The target is a DUF6916 domain-containing protein from Colwelliaceae.

Target sequence: MDAYNYQQLSQLIGEAVQVSDQQGNQVSLKIIEVNKGQLDGEQWEAFSVIYTSDEAMNISQGTYRFSHQAFGQIDLFLSPNSAVEFETIVTRSRAQEAQAGSQA

Starting minibinder sequence: MSFFEKLYNFLKDWIPDKLKLSESDKEIFLTLFEHFLRKEGLEPKDEKEIEESFELFQKVKKEIQ

Structure prediction before any mutation:
């Protein structure tokens, strides 16, 4: 069951998530936006999540582990938009969504 | 610069960073393409443009490898 989905993340706007690298370094980022992706449709699920930090951070583009009680842990590709704004995008085939939970 | 010229340059820079994920080529492409569209403020014209973009992704991936 994939709890990291558009509805769940939209309910978490304003909350902090923990983001860790493979060396165990952790930062806290706040969710500020959740948007449907342009490729979202019958064949693909696509959405983006925008995060912000209180302080400027030099976070390299790459894969990090995101954690929150609502979704558990998930590895996501993170792209910096600025020193304080960061973005993840989830894309997945809807044919592979058979194991995802139903939406309410 | 044309849509595909911008996409080519983007893919050249970004594919190496994304290849570390355990995902299919289609999933890697769709994630990078969403990032590209958001960064450039662009939209695909139709599904054919998306298909051609995926073909470009596959070409660039082969060139890098």
């Amino acid at each position: 069951m994939d709890a990291y989905n558009y509805q769940q993340l939209s309910q978490l706007i304003g909350e902090a998530v923990q983001v860790s690298d493979q060396q165990g370094n952790q930062v806290s980022l706040k969710i500020i936006e959740v948007n449907k992706g342009q490729l979202d449709g019958e064949q693909w699920e696509a959405f983006s999540v925008i995060y912000t930090s209180d302080e400027a951070m030099n976070i390299s583009q790459g894969t990090y582990r995101f954690s929150h009680q609502a979704f558990g842990q998930i590895d996501l590709f993170l792209s910096p938009n600025s020193a304080v704004e960061f973005e993840t995008i989830v894309t997945r085939s809807r044919a592979q969504e058979a194991q995802a939970g139903s939406q309410a | 610069m044309s849509f595909f010229e911008k996409l080519y340059n983007f893919l050249k820079d970004w594919i190496p960073d994304k290849l570390k994920l355990s995902e299919s080529d289609k999933e890697i492409f769709l994630t990078l393409f969403e990032h590209f569209l958001r960064k450039e403020g662009l939209e695909p014209k139709d599904e054919k443009e998306i298909e051609e973009s995926f073909e470009l992704f596959q070409k660039v991936k082969k060139e890098i490898q």

All structures and binding changes described here are computed predictions, not measurements.

The first mutant carries P44V, in a binder loop where the proline only grazes target Q38 and L39. Predicted affinity for the target improves, and this becomes the baseline. V44 makes a backbone hydrogen bond to target Q38, although binder D17 loses its hydrogen bond to target Q61. Unlike proline, valine has a backbone NH and no ring restricting its conformation, which may help the loop settle against the target.

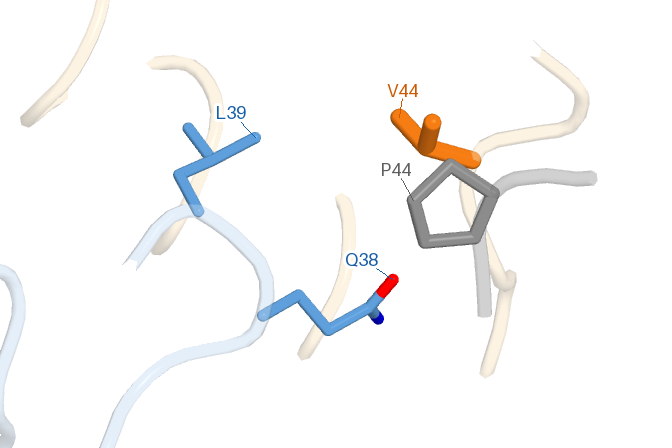
P44V near target Q38 and L39, with the old side chain in gray, the new one in orange and target residues in blue. Here and below, any dashes link polar atoms that lie close in one sampled model; the discussion ignores those that don't recur across predictions.

The next mutant combines E27H, E34Q and R38F in helix 2. E27 touches target W44 and T91, E34 hydrogen bonds to the backbone of target Q38 and L39, and R38 forms a salt bridge with target E87. Following these substitutions, the modelled complex is far less stable. No reliable pose emerges, so the cause is uncertain, though altering three polar contacts together may be too much.

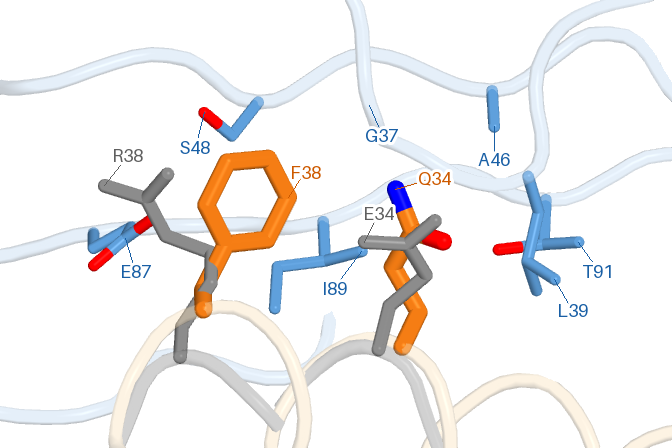
E34Q and R38F, shown with target G37, L39, E87 and I89.

W14N, K18I and E43K are tested together. In helix 1, W14 rests on target Q61, F77 and S79, and K18 on F77, while loop residue E43 lies against target Q38. Compared with the baseline, this set produces much looser predicted binding. The model cannot place the binder with confidence, and no single substitution can be blamed.

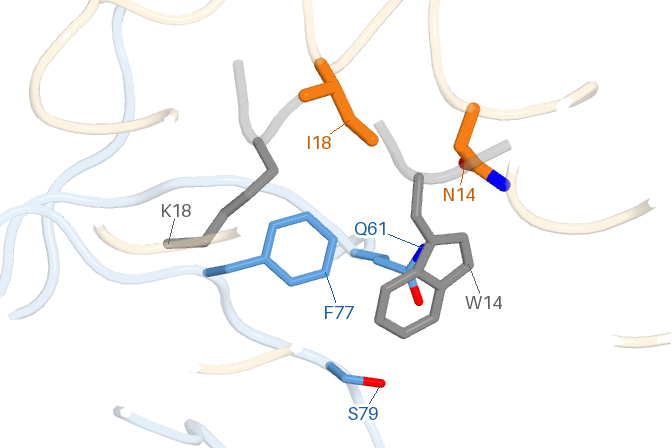
W14N and K18I laid onto the earlier design's pose, beside target Q61, F77 and S79.

F33S replaces a helix 2 phenylalanine that sits against target L39. For this mutant, the computed strength of binding shrinks. Serine scarcely reaches L39, so the likely cost is the loss of nonpolar cover over that leucine.

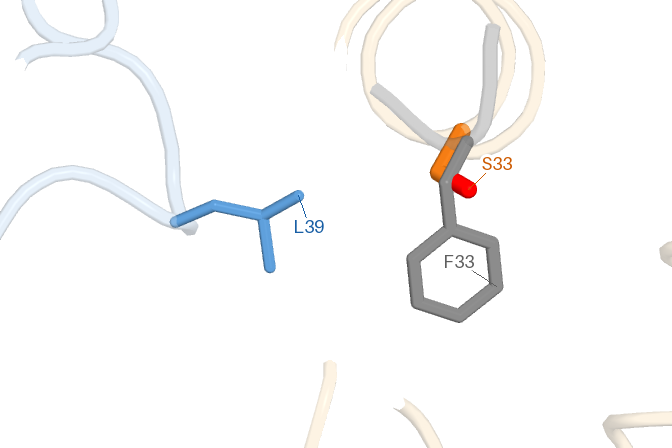
F33S next to target L39.

F33Y changes the same phenylalanine, with its contact to target L39, to tyrosine. In the model, this seems to leave complex formation essentially unaffected, and the baseline keeps F33. Tyrosine still meets L39, while hydrogen bonds rearrange around binder D17 and E27. Together with the serine result, this suggests that the ring is useful here and an added hydroxyl matters little.

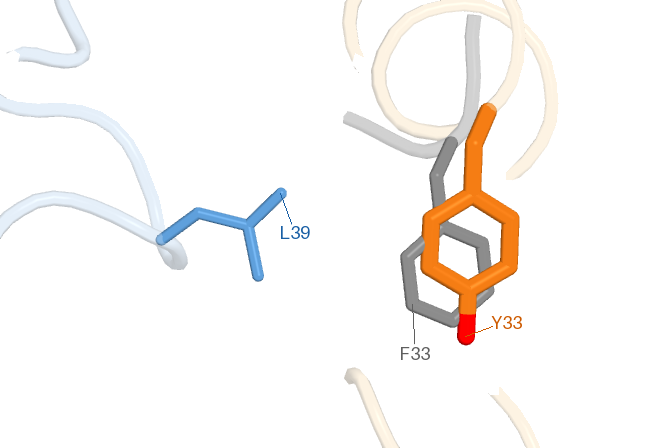
F33Y next to target L39.

E27D shortens a glutamate that lies against target W44 and makes a backbone hydrogen bond with target T91. The substitution appears to impair predicted binding. D27 touches target R92 instead, losing both earlier contacts. The charge is unchanged, so the shorter reach probably explains the cost.

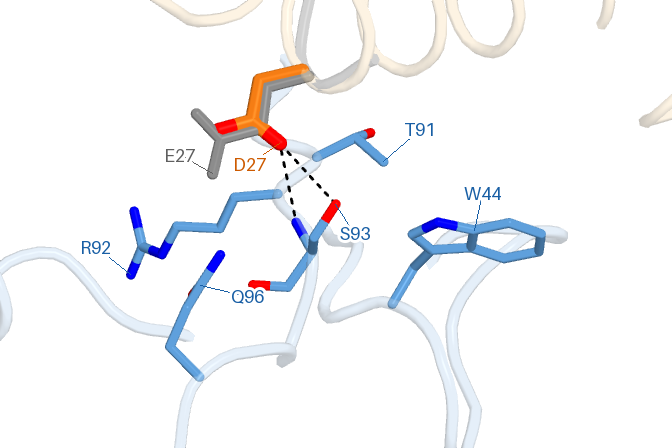
E27D among target W44, T91, R92 and S93.

The next mutant has D17E, E23R and E34M. D17 touches target F77, loop residue E23 has no lasting target contact, and E34 meets target G37, Q38, L39 and I89. Predicted affinity rises, and all three enter the baseline. E17 reaches target G62 and T63 as well as F77, hydrogen bonding to the T63 backbone. R23 meets target R92 and Q103. M34 gives up the glutamate's hydrogen bonds and rests on target I89, a plausible partner for its nonpolar side chain. Binder F33, meanwhile, loses contact with target L39. Any of the three substitutions could account for the gain.

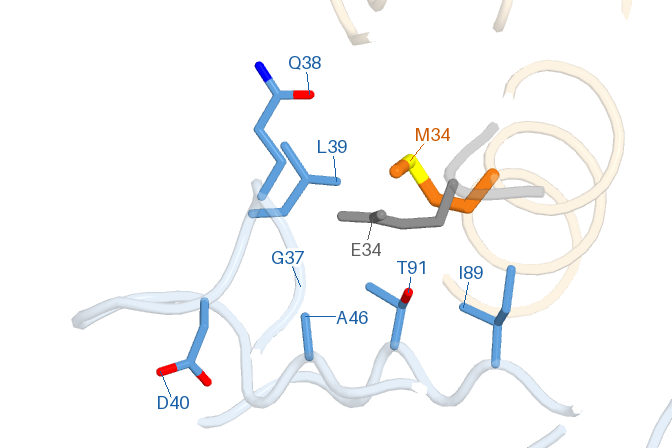
E34M, shown with target G37, Q38, L39 and I89.

E17T, E27L and L32I follow. E17 holds the backbone of target T63, E27 now bonds to the backbone of target S93 while touching W44 and R92, and L32 leans on target F77. With these substitutions, the complex is predicted to be much less stable. There is no dependable pose to inspect. Losing two hydrogen-bonding glutamates may contribute, as may introducing threonine and isoleucine, whose branching near the backbone can be awkward in helices.

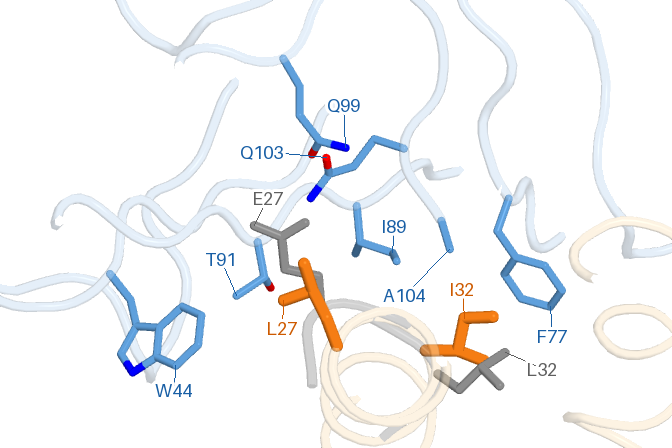
E27L and L32I, shown with target W44, F77, I89 and T91.

Another mutant brings together F4Y, K18I and L21I. F4 makes no steady target contact, K18 touches target F77 and bonds to the backbone of target A104, and loop residue L21 touches target D75. The combination produces much tighter predicted binding and becomes the baseline. Y4 remains off the interface, I18 keeps the F77 contact, and I21 spreads across target T63, D75, L76 and F77. Binder E17 also gains a backbone hydrogen bond with T63. Better nonpolar packing around F77 is a likely explanation, though neither isoleucine is tested alone. K18I was also in an earlier mutant that fared badly, so a combination's result need not describe each member.

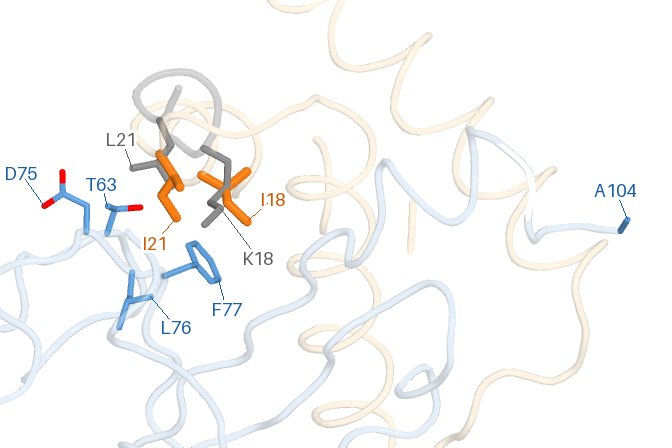
L21I and K18I beside target T63, D75, L76 and F77.

I18P, E27D and E43D come next. I18 sits on target F77, E27 contacts target W44, R92 and S93, and E43 just brushes target Q38. Computed binding strength shrinks sharply. P18 has no steady target contact, and neighboring E17 loses both hydrogen bonds with target T63, consistent with proline distorting helix 1. D27 bonds to S93 but misses W44, and the closer contact of D43 with Q38 does not compensate.

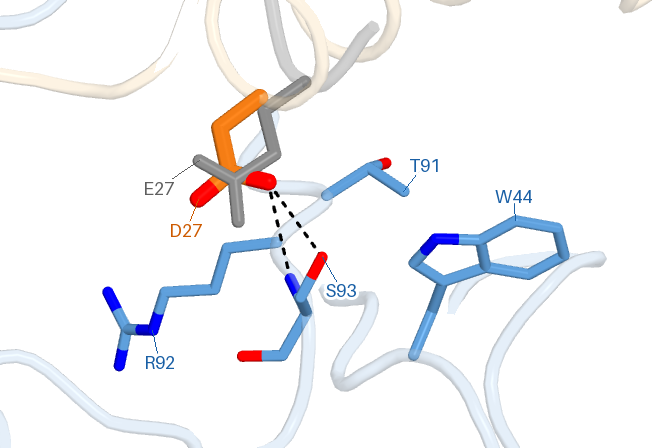
E27D, shown with target W44, T91, R92 and S93.

E27D is then combined with L32M and R38E. The original residues contact target W44, R92 and S93 (E27), F77 (L32) and E87 (R38). Relative to the baseline, the set seems to disfavor complex formation in the model. D27 again misses W44, M32 leaves F77, and E38 puts a negative charge beside target E87, turning attraction into probable repulsion. Each could contribute.

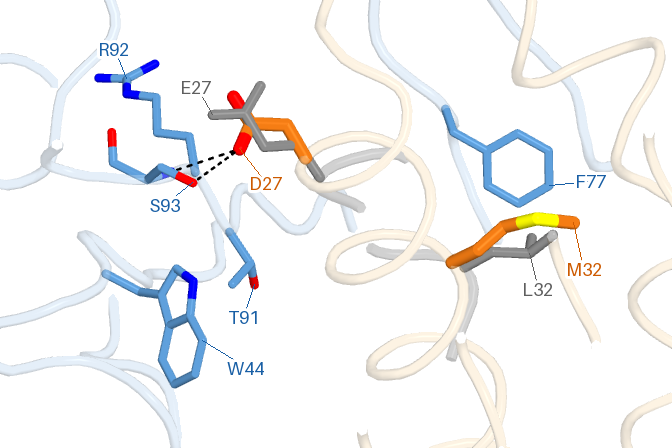
E27D and L32M with target W44, F77, R92 and S93.

K26L and L32R alter two helix 2 residues that lie against target W44 and F77, respectively. The pair appears to impair predicted binding severely. Both new side chains keep those partners, but binder E17 loses contact with target G62 and F77, along with a backbone hydrogen bond to T63. A long, charged arginine may disturb the packing around F77, although the contacts do not settle this.

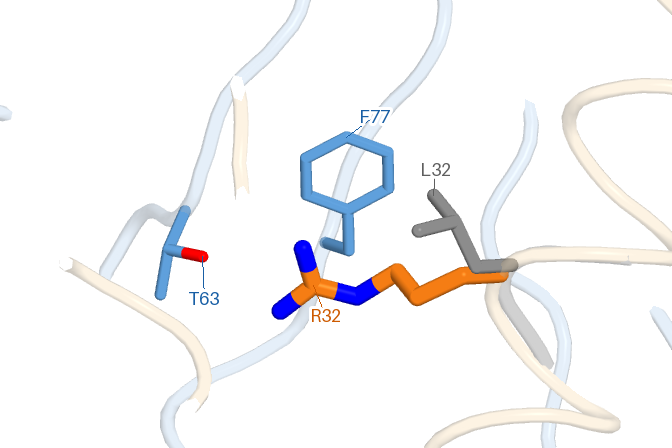
L32R near target T63 and F77.

W14N is paired with I28L. W14 lies on target Q61 and F77, while I28 has no steady target contact. Predicted affinity improves, and both substitutions join the baseline. N14 hydrogen bonds to Q61 and still touches F77, and binder K39 gains a hydrogen bond to target S79. A small amide may suit this partly polar spot, while L28, still off the interface, may stabilize helix 2. Their contributions cannot be separated. With both W14N and K18I now accepted, suspicion for their earlier joint setback shifts toward E43K, though the surrounding sequence has also changed.

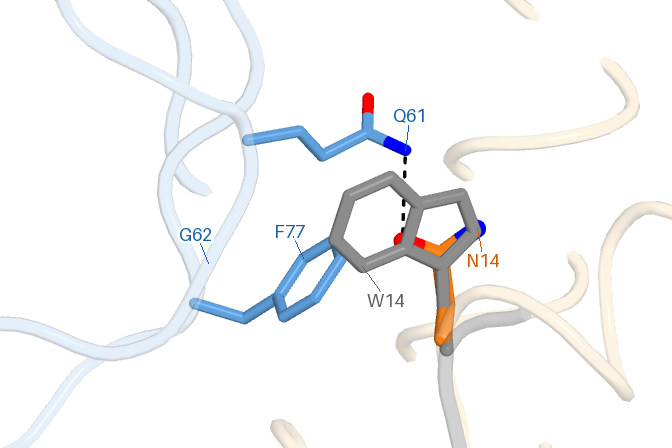
W14N beside target Q61, G62 and F77.

The next mutant contains L30I, R38E and E43S. L30 nestles against target L39, W44 and T91, R38 pairs with target E87, and E43 grazes target Q38. The modelled complex becomes less stable. I30 and S43 retain much the same contacts, whereas E38 again faces the like charge of E87. Repulsion is the most visible explanation, but the altered shape at position 30 may also count.

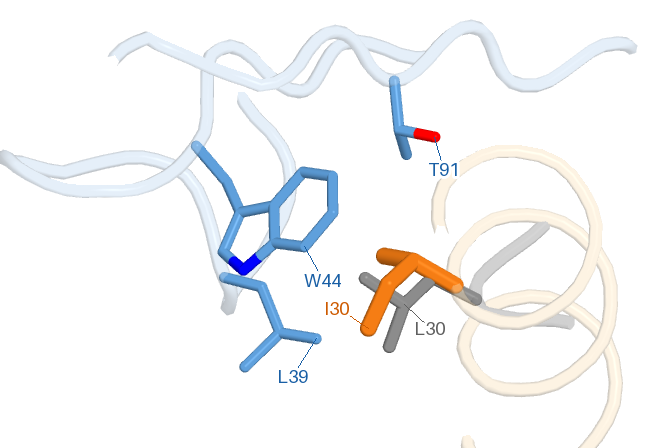
L30I against target L39, W44 and T91.

R23E, E27Y and L30E are introduced together. R23 forms a salt bridge with target D2 while lying close to positively charged target R92. E27 contacts target W44, R92 and S93, and L30 covers target L39, W44 and T91. This mutant gives far looser predicted binding. E23 loses steady contact with the target, Y27 keeps only R92, and E30 loses L39. Placing a carboxylate against the largely nonpolar patch around W44 is probably costly, though it is not tested alone.

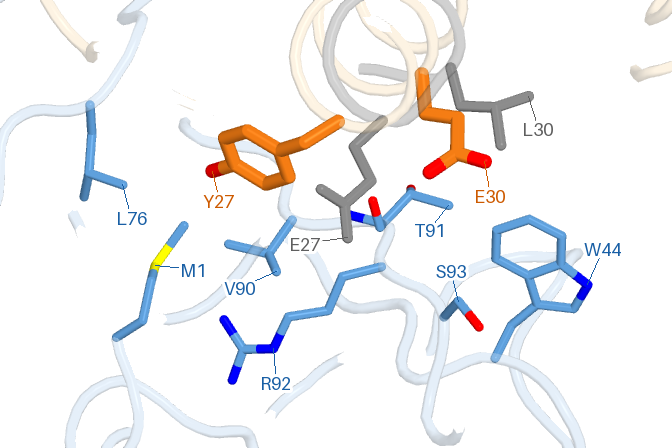
E27Y and L30E, shown with target W44, T91, R92 and S93.

F10I, E17D and L30F form the next set. F10 skims target Q61, E17 touches target G62 and F77 and bonds with T63, and L30 sits on target L39, W44 and T91. Computed binding strength declines. I10 makes no steady contact, and D17 still bonds to T63 but no longer reaches G62 or F77. F30 retains the leucine's partners. The shorter acid at position 17 or a poorer fit of the bulky ring at 30 could be responsible.

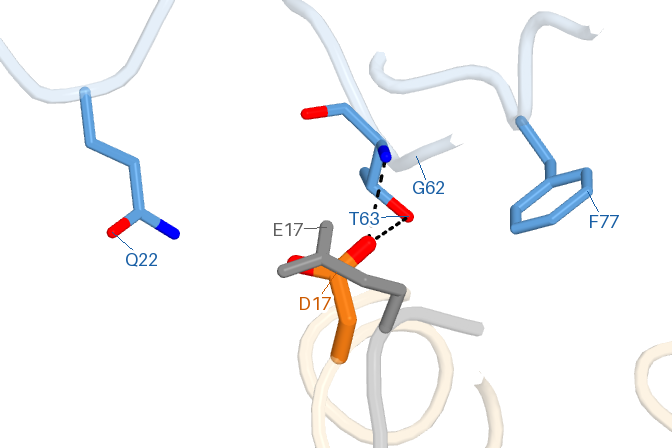
E17D near target G62, T63 and F77.

R23S, E27F and R38T replace three charged residues. R23 pairs with target D2, E27 contacts target W44, R92 and S93, and R38 pairs with target E87. In the model, they seem to leave complex formation about as favorable as before, and the baseline stays. Both salt bridges disappear, as does the bond to S93. F27 lies on target T91 and R92, while binder L42 gains a backbone hydrogen bond to target Q38 and binder I50 meets target L39. These contacts may offset the losses, and evidently none of the three charges is indispensable in this combination.

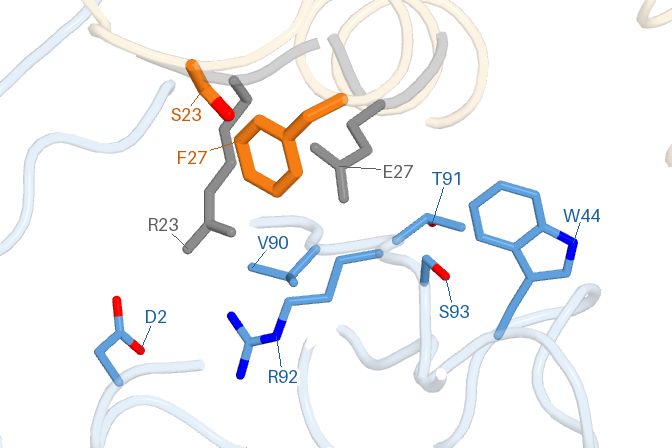
E27F and R23S with target D2, W44, T91 and R92.

K26N and L30F change two residues that both touch target W44, with L30 also meeting target L39 and T91. They appear to impair predicted binding, and neither is kept. N26 hardly reaches W44, while F30 keeps the same three partners. Further away, binder E17 and I21 lose contact with target F77. Less cover on W44, or a shift in pose to accommodate the ring, may explain the decline.

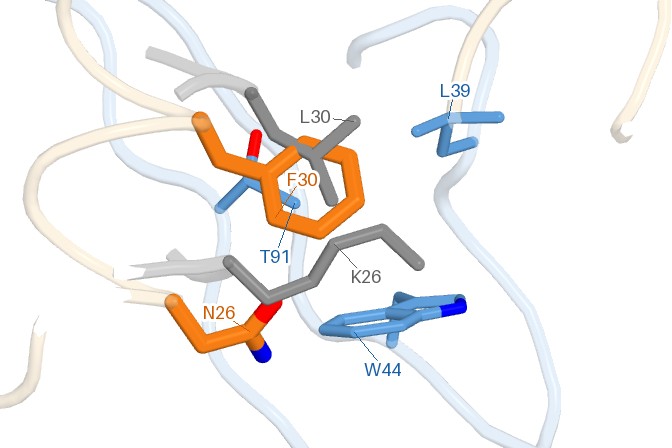
L30F and K26N beside target L39, W44 and T91.

The best design is the baseline established by W14N and I28L, which also carries F4Y, D17E, K18I, L21I, E23R, E34M and P44V. Its interface is modelled with confidence, and it is predicted to bind far better than the starting design.

Final sequence: MSFYEKLYNFLKDNIPEILKISRSDKELFLTLFMHFLRKEGLEVKDEKEIEESFELFQKVKKEIQ

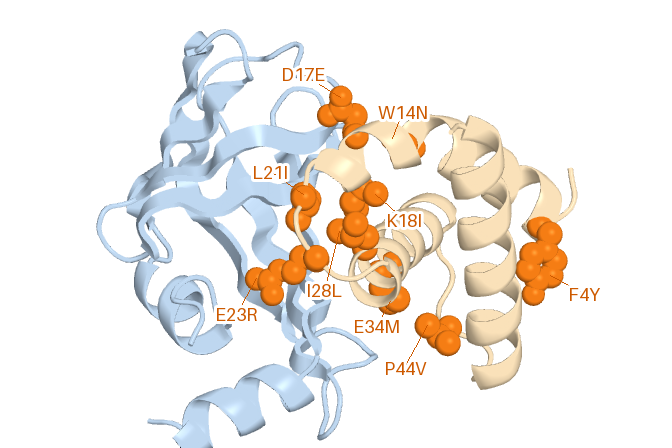
The final complex, with the target in pale blue, the binder in pale orange and side chains that differ from the start as orange spheres.

For this target, the predictions favor nonpolar cover on two patches. Binder I18, I21, L32 and H35 surround target F77, while binder L30, M34 and the long side chain of K26 cover the area formed by target L39, W44, I89 and T91. Every mutant replacing L30 or L32 fares worse, although each also carries other substitutions. At position 33, an aromatic ring is preferred to serine in the early baseline where it is tested.

Around these patches, the predictions favor polar groups with suitable reach: binder N14 to target Q61, E17 to the T63 backbone, E27 to the S93 backbone and K39 to Q61 and S79. Valine at binder position 44 allows a backbone hydrogen bond to target Q38. Binder R23 and R38 complement target D2 and E87, but can be traded away when other contacts compensate. The clearest choices to avoid are serine at 33 and aspartate at 27, each tested alone. Combined mutants also argue against proline at 18, charged residues at 30 or 32, and a negative charge at 38 facing target E87.